Substitutions in a minibinder against a plant ClpS domain

The target is the adaptor protein ClpS core domain-containing protein from Viridiplantae.

Target sequence: MAVLTKGSGKGGGILEKPVIEKATPGRESEFDLKKSRKTAPPYRVILHNDNYNKREYVVQVLMKVIPGMTLDNAVNIMQEAHHNGMSVVIICAQADAEDHCMQLRGNGLLSSIEPAGGGC

Starting binder: SLENFMVNLFGMTKKDFKAFDKAIKEAAKNIDDDEKFNKAVLKAARILKKHKPLSKREINSLIKLWESMSDEYGENYAEAMIAIIEAYAELLQ

All structures and binding outcomes here are computer predictions, not measurements.

The first candidate puts p.Tyr73His into the starting binder, our initial parent, and predicted affinity is much lower. Tyr73, on helix 4, lies against target Glu56 and hydrogen bonds to it. With histidine, the binder cannot be placed reliably, so the smaller ring is presumably a poor replacement for tyrosine's reach and surface.

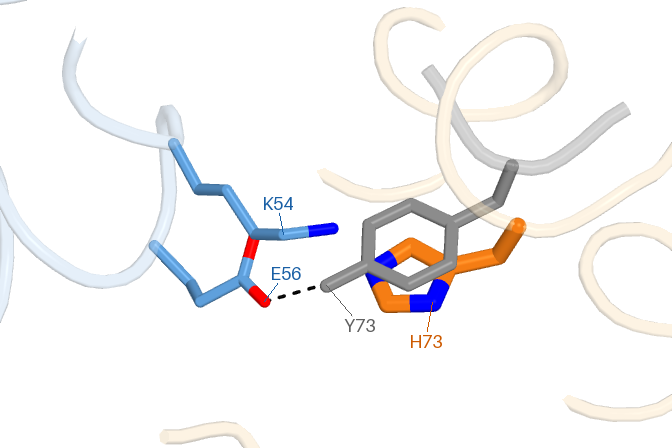
Binder p.Tyr73His near target Lys54 and Glu56, with the old side chain gray, the new one orange and target residues blue. Each close-up shows one of several predicted models, with close polar atoms joined by dashes; the text counts only contacts that most of the models share.

Next, p.Phe20Ala with p.Lys64Arg is computed to be favorable. Binder position 20, on helix 2, has no consistent target contact either way. Lys64, on helix 4, only grazes target Asn76 and Gln79, whereas arginine's broad guanidinium group hydrogen bonds to both and forms a salt bridge with target Asp72. Binder Leu65 and Ser68 also gain contacts with target Arg55. Arginine is the likelier contributor, though it is not tested alone. This candidate becomes the parent.

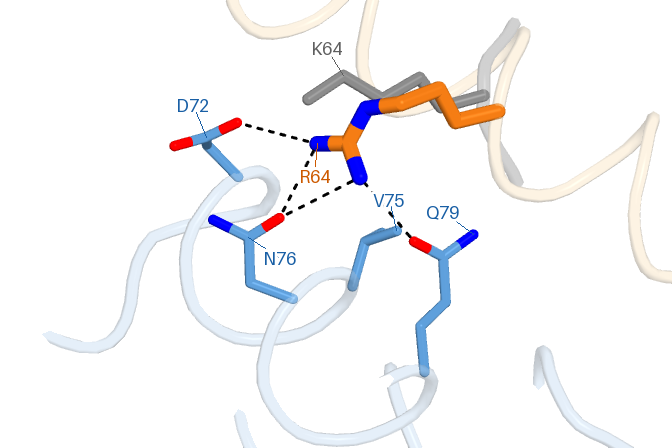
Binder p.Lys64Arg with target Asp72, Val75, Asn76 and Gln79.

With p.Leu65Tyr, predicted affinity falls far below the new parent's. Leu65, on helix 4, rests against target Arg55, and the tyrosine version has no dependable binding mode. A long aromatic side chain with a polar tip probably does not fit the space leucine fills.

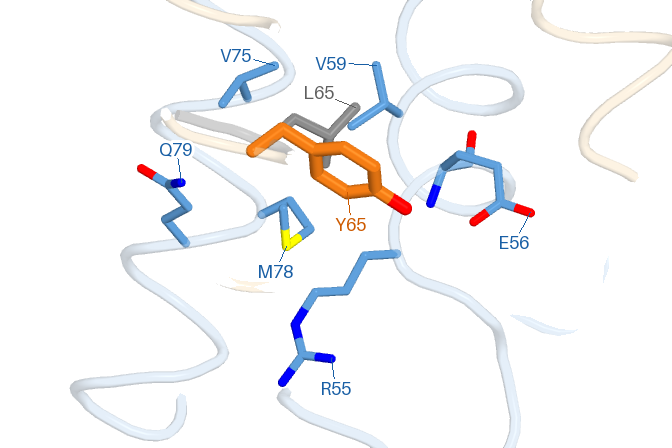
Binder p.Leu65Tyr, overlaid on the parent's pose, with target Arg55, Val59, Val75 and Met78.

The substitution p.Tyr73Glu is computed to be strongly unfavorable. The ring and hydroxyl that meet target Glu56 are gone, and no convincing complex emerges. Placing one carboxylate beside another plausibly adds repulsion to that loss.

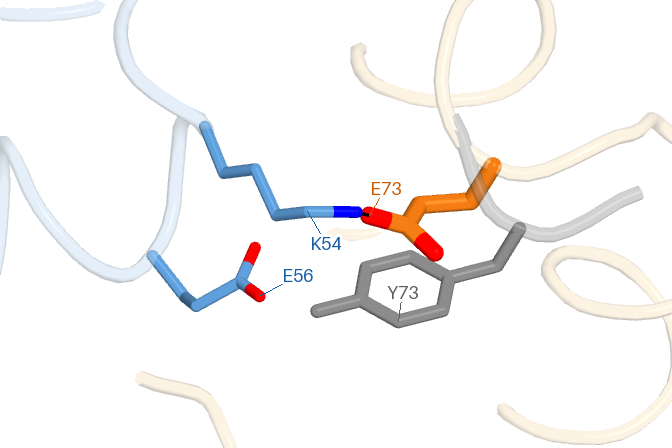
Binder p.Tyr73Glu beside target Lys54 and Glu56.

Combining p.Ser61Lys and p.Ser68Tyr gives much lower predicted affinity. Both serines are on helix 4: Ser61 nestles against target Leu71 and Asp72, hydrogen bonding to the latter, and Ser68 makes a backbone hydrogen bond with target Arg55. The candidate's placement is uncertain. Crowding by the larger side chains is a reasonable guess, but either could be responsible.

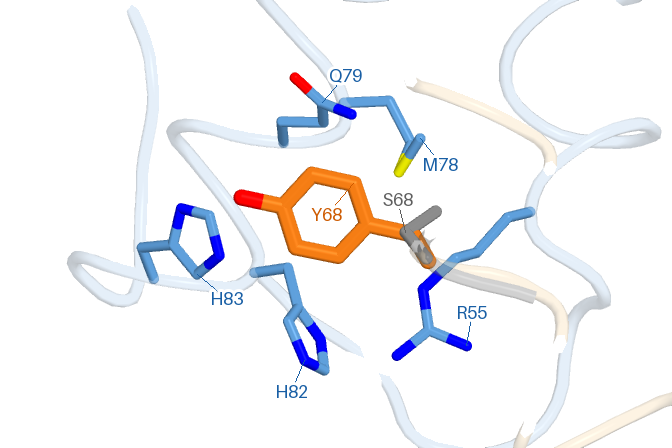
Binder p.Ser68Tyr, overlaid on the parent's pose, with target Arg55, Met78, Gln79, His82 and His83.

Now p.Tyr73His is tried on the parent carrying Ala20 and Arg64, and predicted affinity is lower. Here histidine keeps a hydrogen bond to target Glu56 but loses tyrosine's close packing, and binder Leu65 loses its contact with target Arg55. This suggests that a hydrogen bond is only part of what tyrosine supplies.

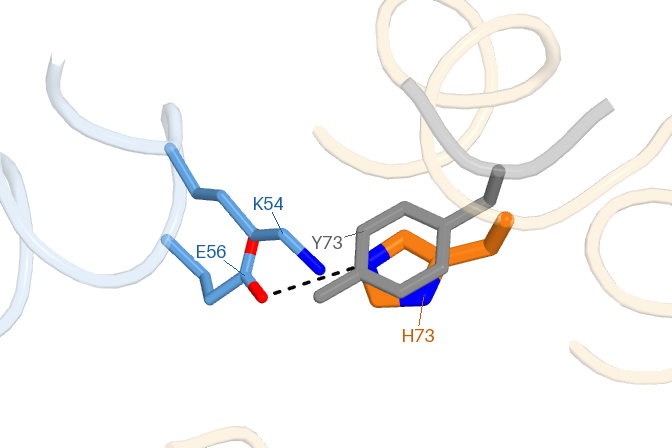
Binder p.Tyr73His next to target Lys54 and Glu56.

The pair p.Arg57Met and p.Arg64Ala is computed to be unfavorable. At position 57 on helix 4, methionine still leans on target Asp72 as arginine does. Ala64, however, only brushes target Gln79, giving up the salt bridge to Asp72 and the hydrogen bonds to Asn76 and Gln79. Binder Leu65 also leaves target Arg55. The lost polar network is the most visible explanation, although position 57 may contribute.

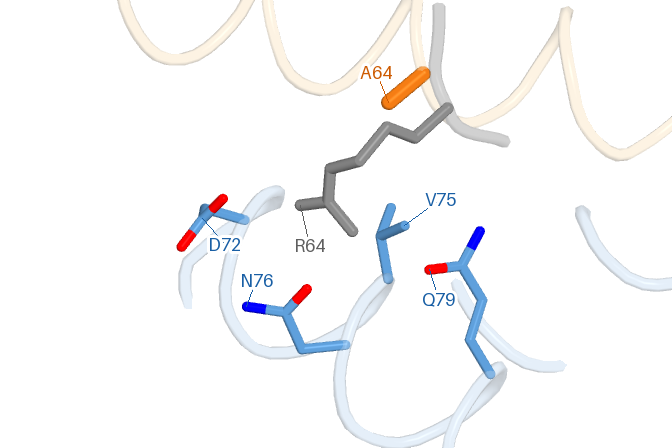
Binder p.Arg64Ala facing target Asp72, Val75, Asn76 and Gln79.

For p.Arg64Thr with p.Ser68His, predicted affinity is far lower. His68 retains the backbone hydrogen bond with target Arg55, lies against Arg55 and Gln79, and hydrogen bonds to Gln79. Binder Thr64 merely skims target Val75 and Gln79, without arginine's salt bridge or hydrogen bonds. Either histidine's new contacts fail to make up for that loss, or its bulk carries a cost of its own.

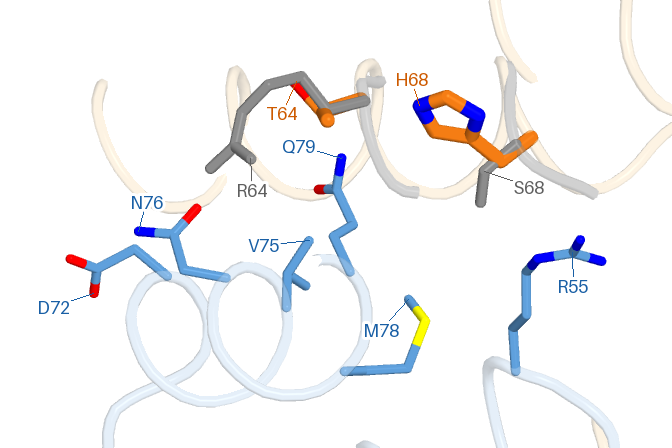
Binder p.Arg64Thr and p.Ser68His with target Arg55, Asp72, Asn76 and Gln79.

On its own, p.Glu72Asn lowers predicted affinity. Binder Glu72, on helix 4, sits against target Lys54 and Arg55, forming a salt bridge with Arg55 and a hydrogen bond to its backbone. The shorter, neutral asparagine hardly reaches either residue. Glutamate's interactions apparently outweigh any repulsion from nearby target Glu56.

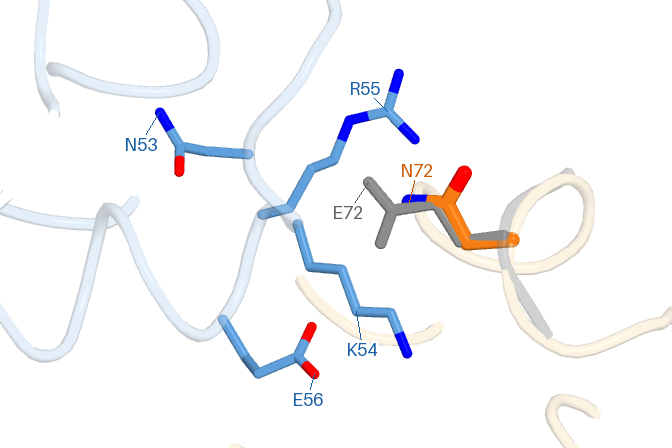
Binder p.Glu72Asn with target Asn53, Lys54, Arg55 and Glu56.

A candidate with p.Ser1Asn and p.Ser61His is computed to be strongly unfavorable, and its position on the target is unresolved. Ser1, at the binder's N-terminus, has only glancing contact with target Glu56, Tyr57 and Gln60, while Ser61 is tucked against target Leu71 and Asp72. Bulk at position 61 is again the suspect, though again not isolated.

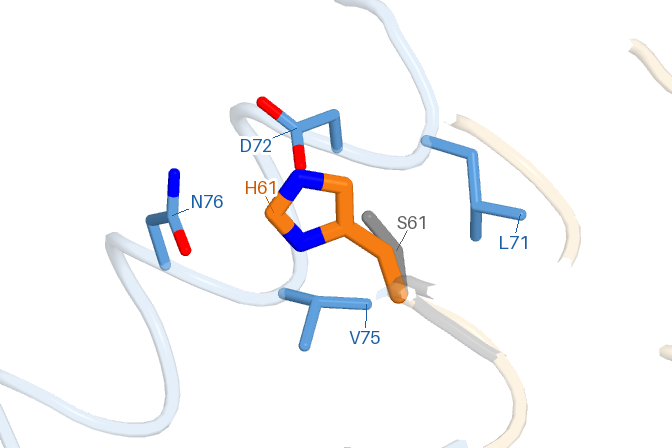
Binder p.Ser61His, overlaid on the parent's pose, with target Leu71, Asp72, Val75 and Asn76.

Pairing p.Asn4Thr with p.Tyr73Gln leaves predicted affinity much lower, with no trustworthy bound structure. Asn4, on helix 1, scarcely meets target Gln60, so removing Tyr73 from target Glu56 seems the more likely cause. Glutamine can hydrogen bond but lacks the large ring, which fits the other results at this position.

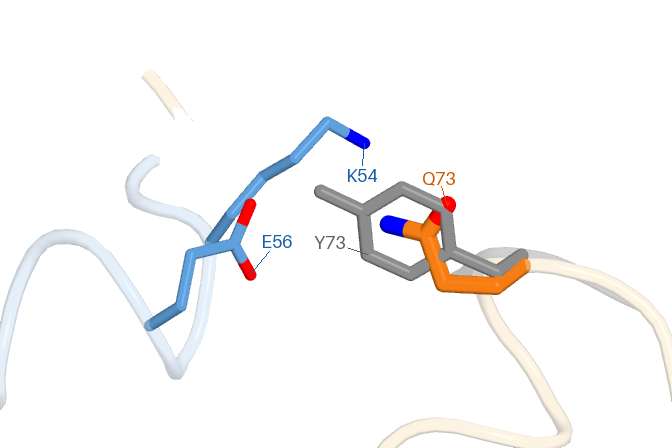
Binder p.Tyr73Gln near target Lys54 and Glu56.

On helix 1, p.Phe5His is computed to be highly unfavorable. Phe5 covers target Glu56, Val59 and Gln60, and with histidine the binder finds no well-defined placement. This patch seems to need a hydrophobic ring, and imidazole is both smaller and more polar.

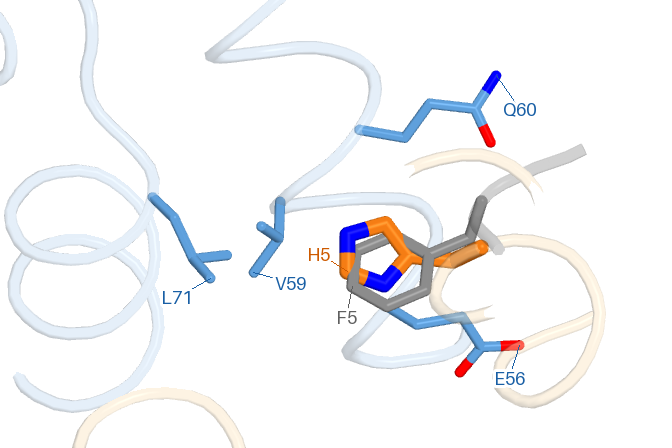
Binder p.Phe5His, overlaid on the parent's pose, with target Glu56, Val59, Gln60 and Leu71.

With p.Phe37Arg and p.Ser70Gly together, predicted affinity is higher. Neither position 37, on helix 3, nor position 70, on helix 4, touches the target consistently before or after, so the contacts do not explain the gain. Both substitutions are carried into the new parent.

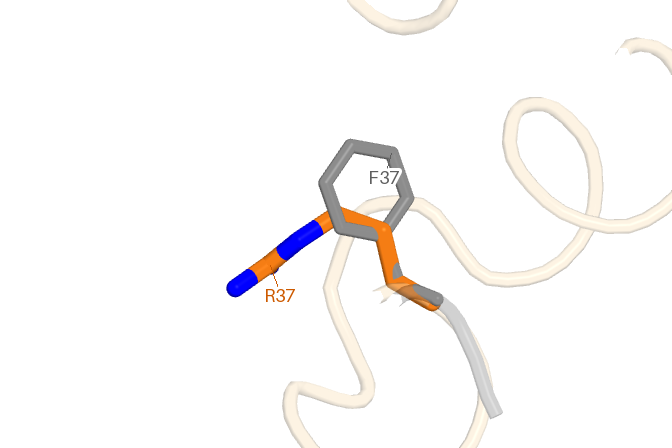
Binder p.Phe37Arg, with no target residue close enough to draw.

The substitution p.Ser61Ala is computed to be favorable. Alanine stays snug against target Leu71 and Asp72 but gives up serine's hydrogen bond to Asp72, and binder Arg64 loses a hydrogen bond to target Gln79. The hydroxyl appears dispensable: a methyl group may suit the neighboring leucine better, and alanine generally stabilizes helices. Unlike lysine and histidine, it also keeps the position small. This candidate takes over as parent.

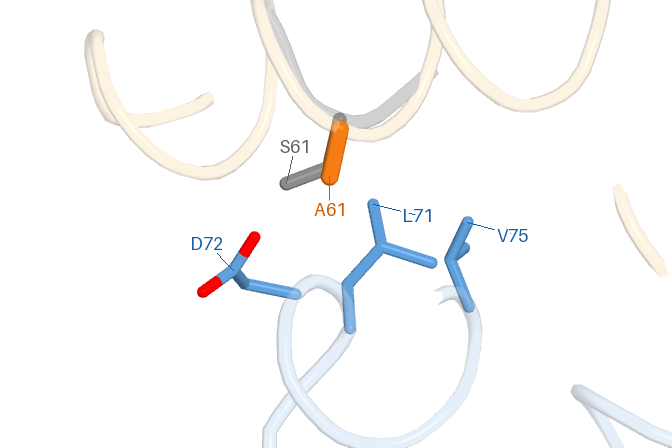
Binder p.Ser61Ala with target Leu71, Asp72 and Val75.

At the N-terminus, p.Ser1Leu gives lower predicted affinity. Serine lightly brushes target Glu56 and Gln60, while leucine settles against target Lys54 instead. The contacts offer no clear reason for the drop, though a greasy side chain may be poorly suited to these charged surroundings.

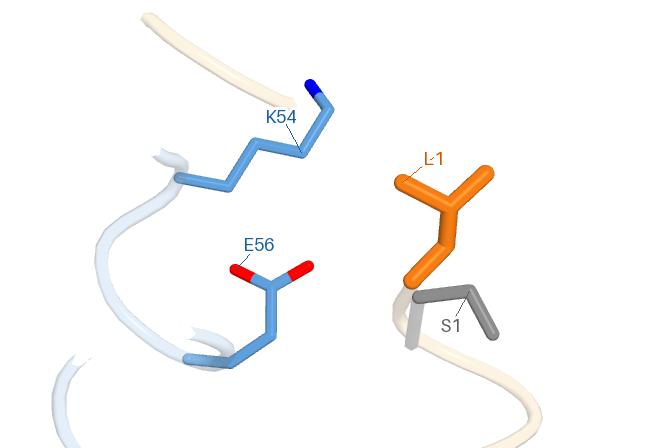
Binder p.Ser1Leu beside target Lys54 and Glu56.

The combination of p.Leu65Lys and p.Glu72Gln is computed to be very unfavorable, and yields no reliable complex. In this parent, Leu65 contacts target Val75 and Glu72 pairs with target Arg55. Lysine brings a positive charge to a hydrophobic contact, while glutamine removes the charge needed for the salt bridge. Both plausibly hurt, but their shares cannot be separated.

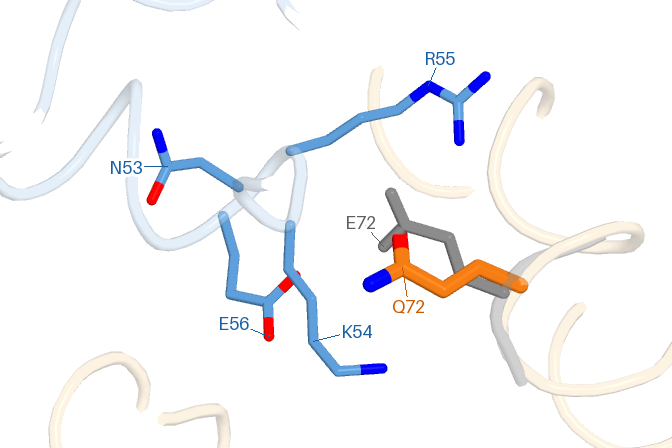
Binder p.Glu72Gln, overlaid on the parent's pose, with target Asn53, Lys54, Arg55 and Glu56.

The best design overall carries p.Phe20Ala, p.Phe37Arg, p.Ser61Ala, p.Lys64Arg and p.Ser70Gly. Its predicted affinity is far higher than the starting binder's, and its interface is modelled with confidence.

Final binder: SLENFMVNLFGMTKKDFKAADKAIKEAAKNIDDDEKRNKAVLKAARILKKHKPLSKREINALIRLWESMGDEYGENYAEAMIAIIEAYAELLQ

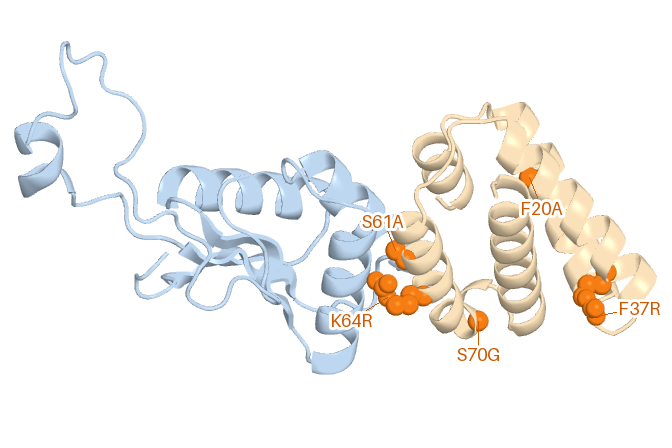
The final complex, with the target pale blue, the binder pale orange and side chains that differ from the start as orange spheres.

For this target, the predictions favor an interface carried by binder helix 4 with help from helix 1. The hydrophobic part uses Phe5 against target Glu56, Val59 and Leu71, a small alanine at 61 against target Leu71 and Asp72, and Leu65 against target Val75. The polar part uses Arg64 to reach target Asp72, Asn76 and Gln79, Glu72 to pair with target Arg55, and Tyr73 to give target Glu56 both a ring and a hydrogen bond.

Supporting contacts, none tested individually, come from binder Leu9 and Glu58 on target Leu71, Arg57 on target Asp72, and Met69 and Asp71 on target Arg55. In the binder, the predictions disfavor histidine at 5, leucine at 1, tyrosine at 65, a short neutral residue at 72 and smaller or acidic replacements for Tyr73. With less certainty, because the evidence comes from paired substitutions, they also disfavor bulk at 61 or 68, a short side chain at 64 and a positive charge at 65.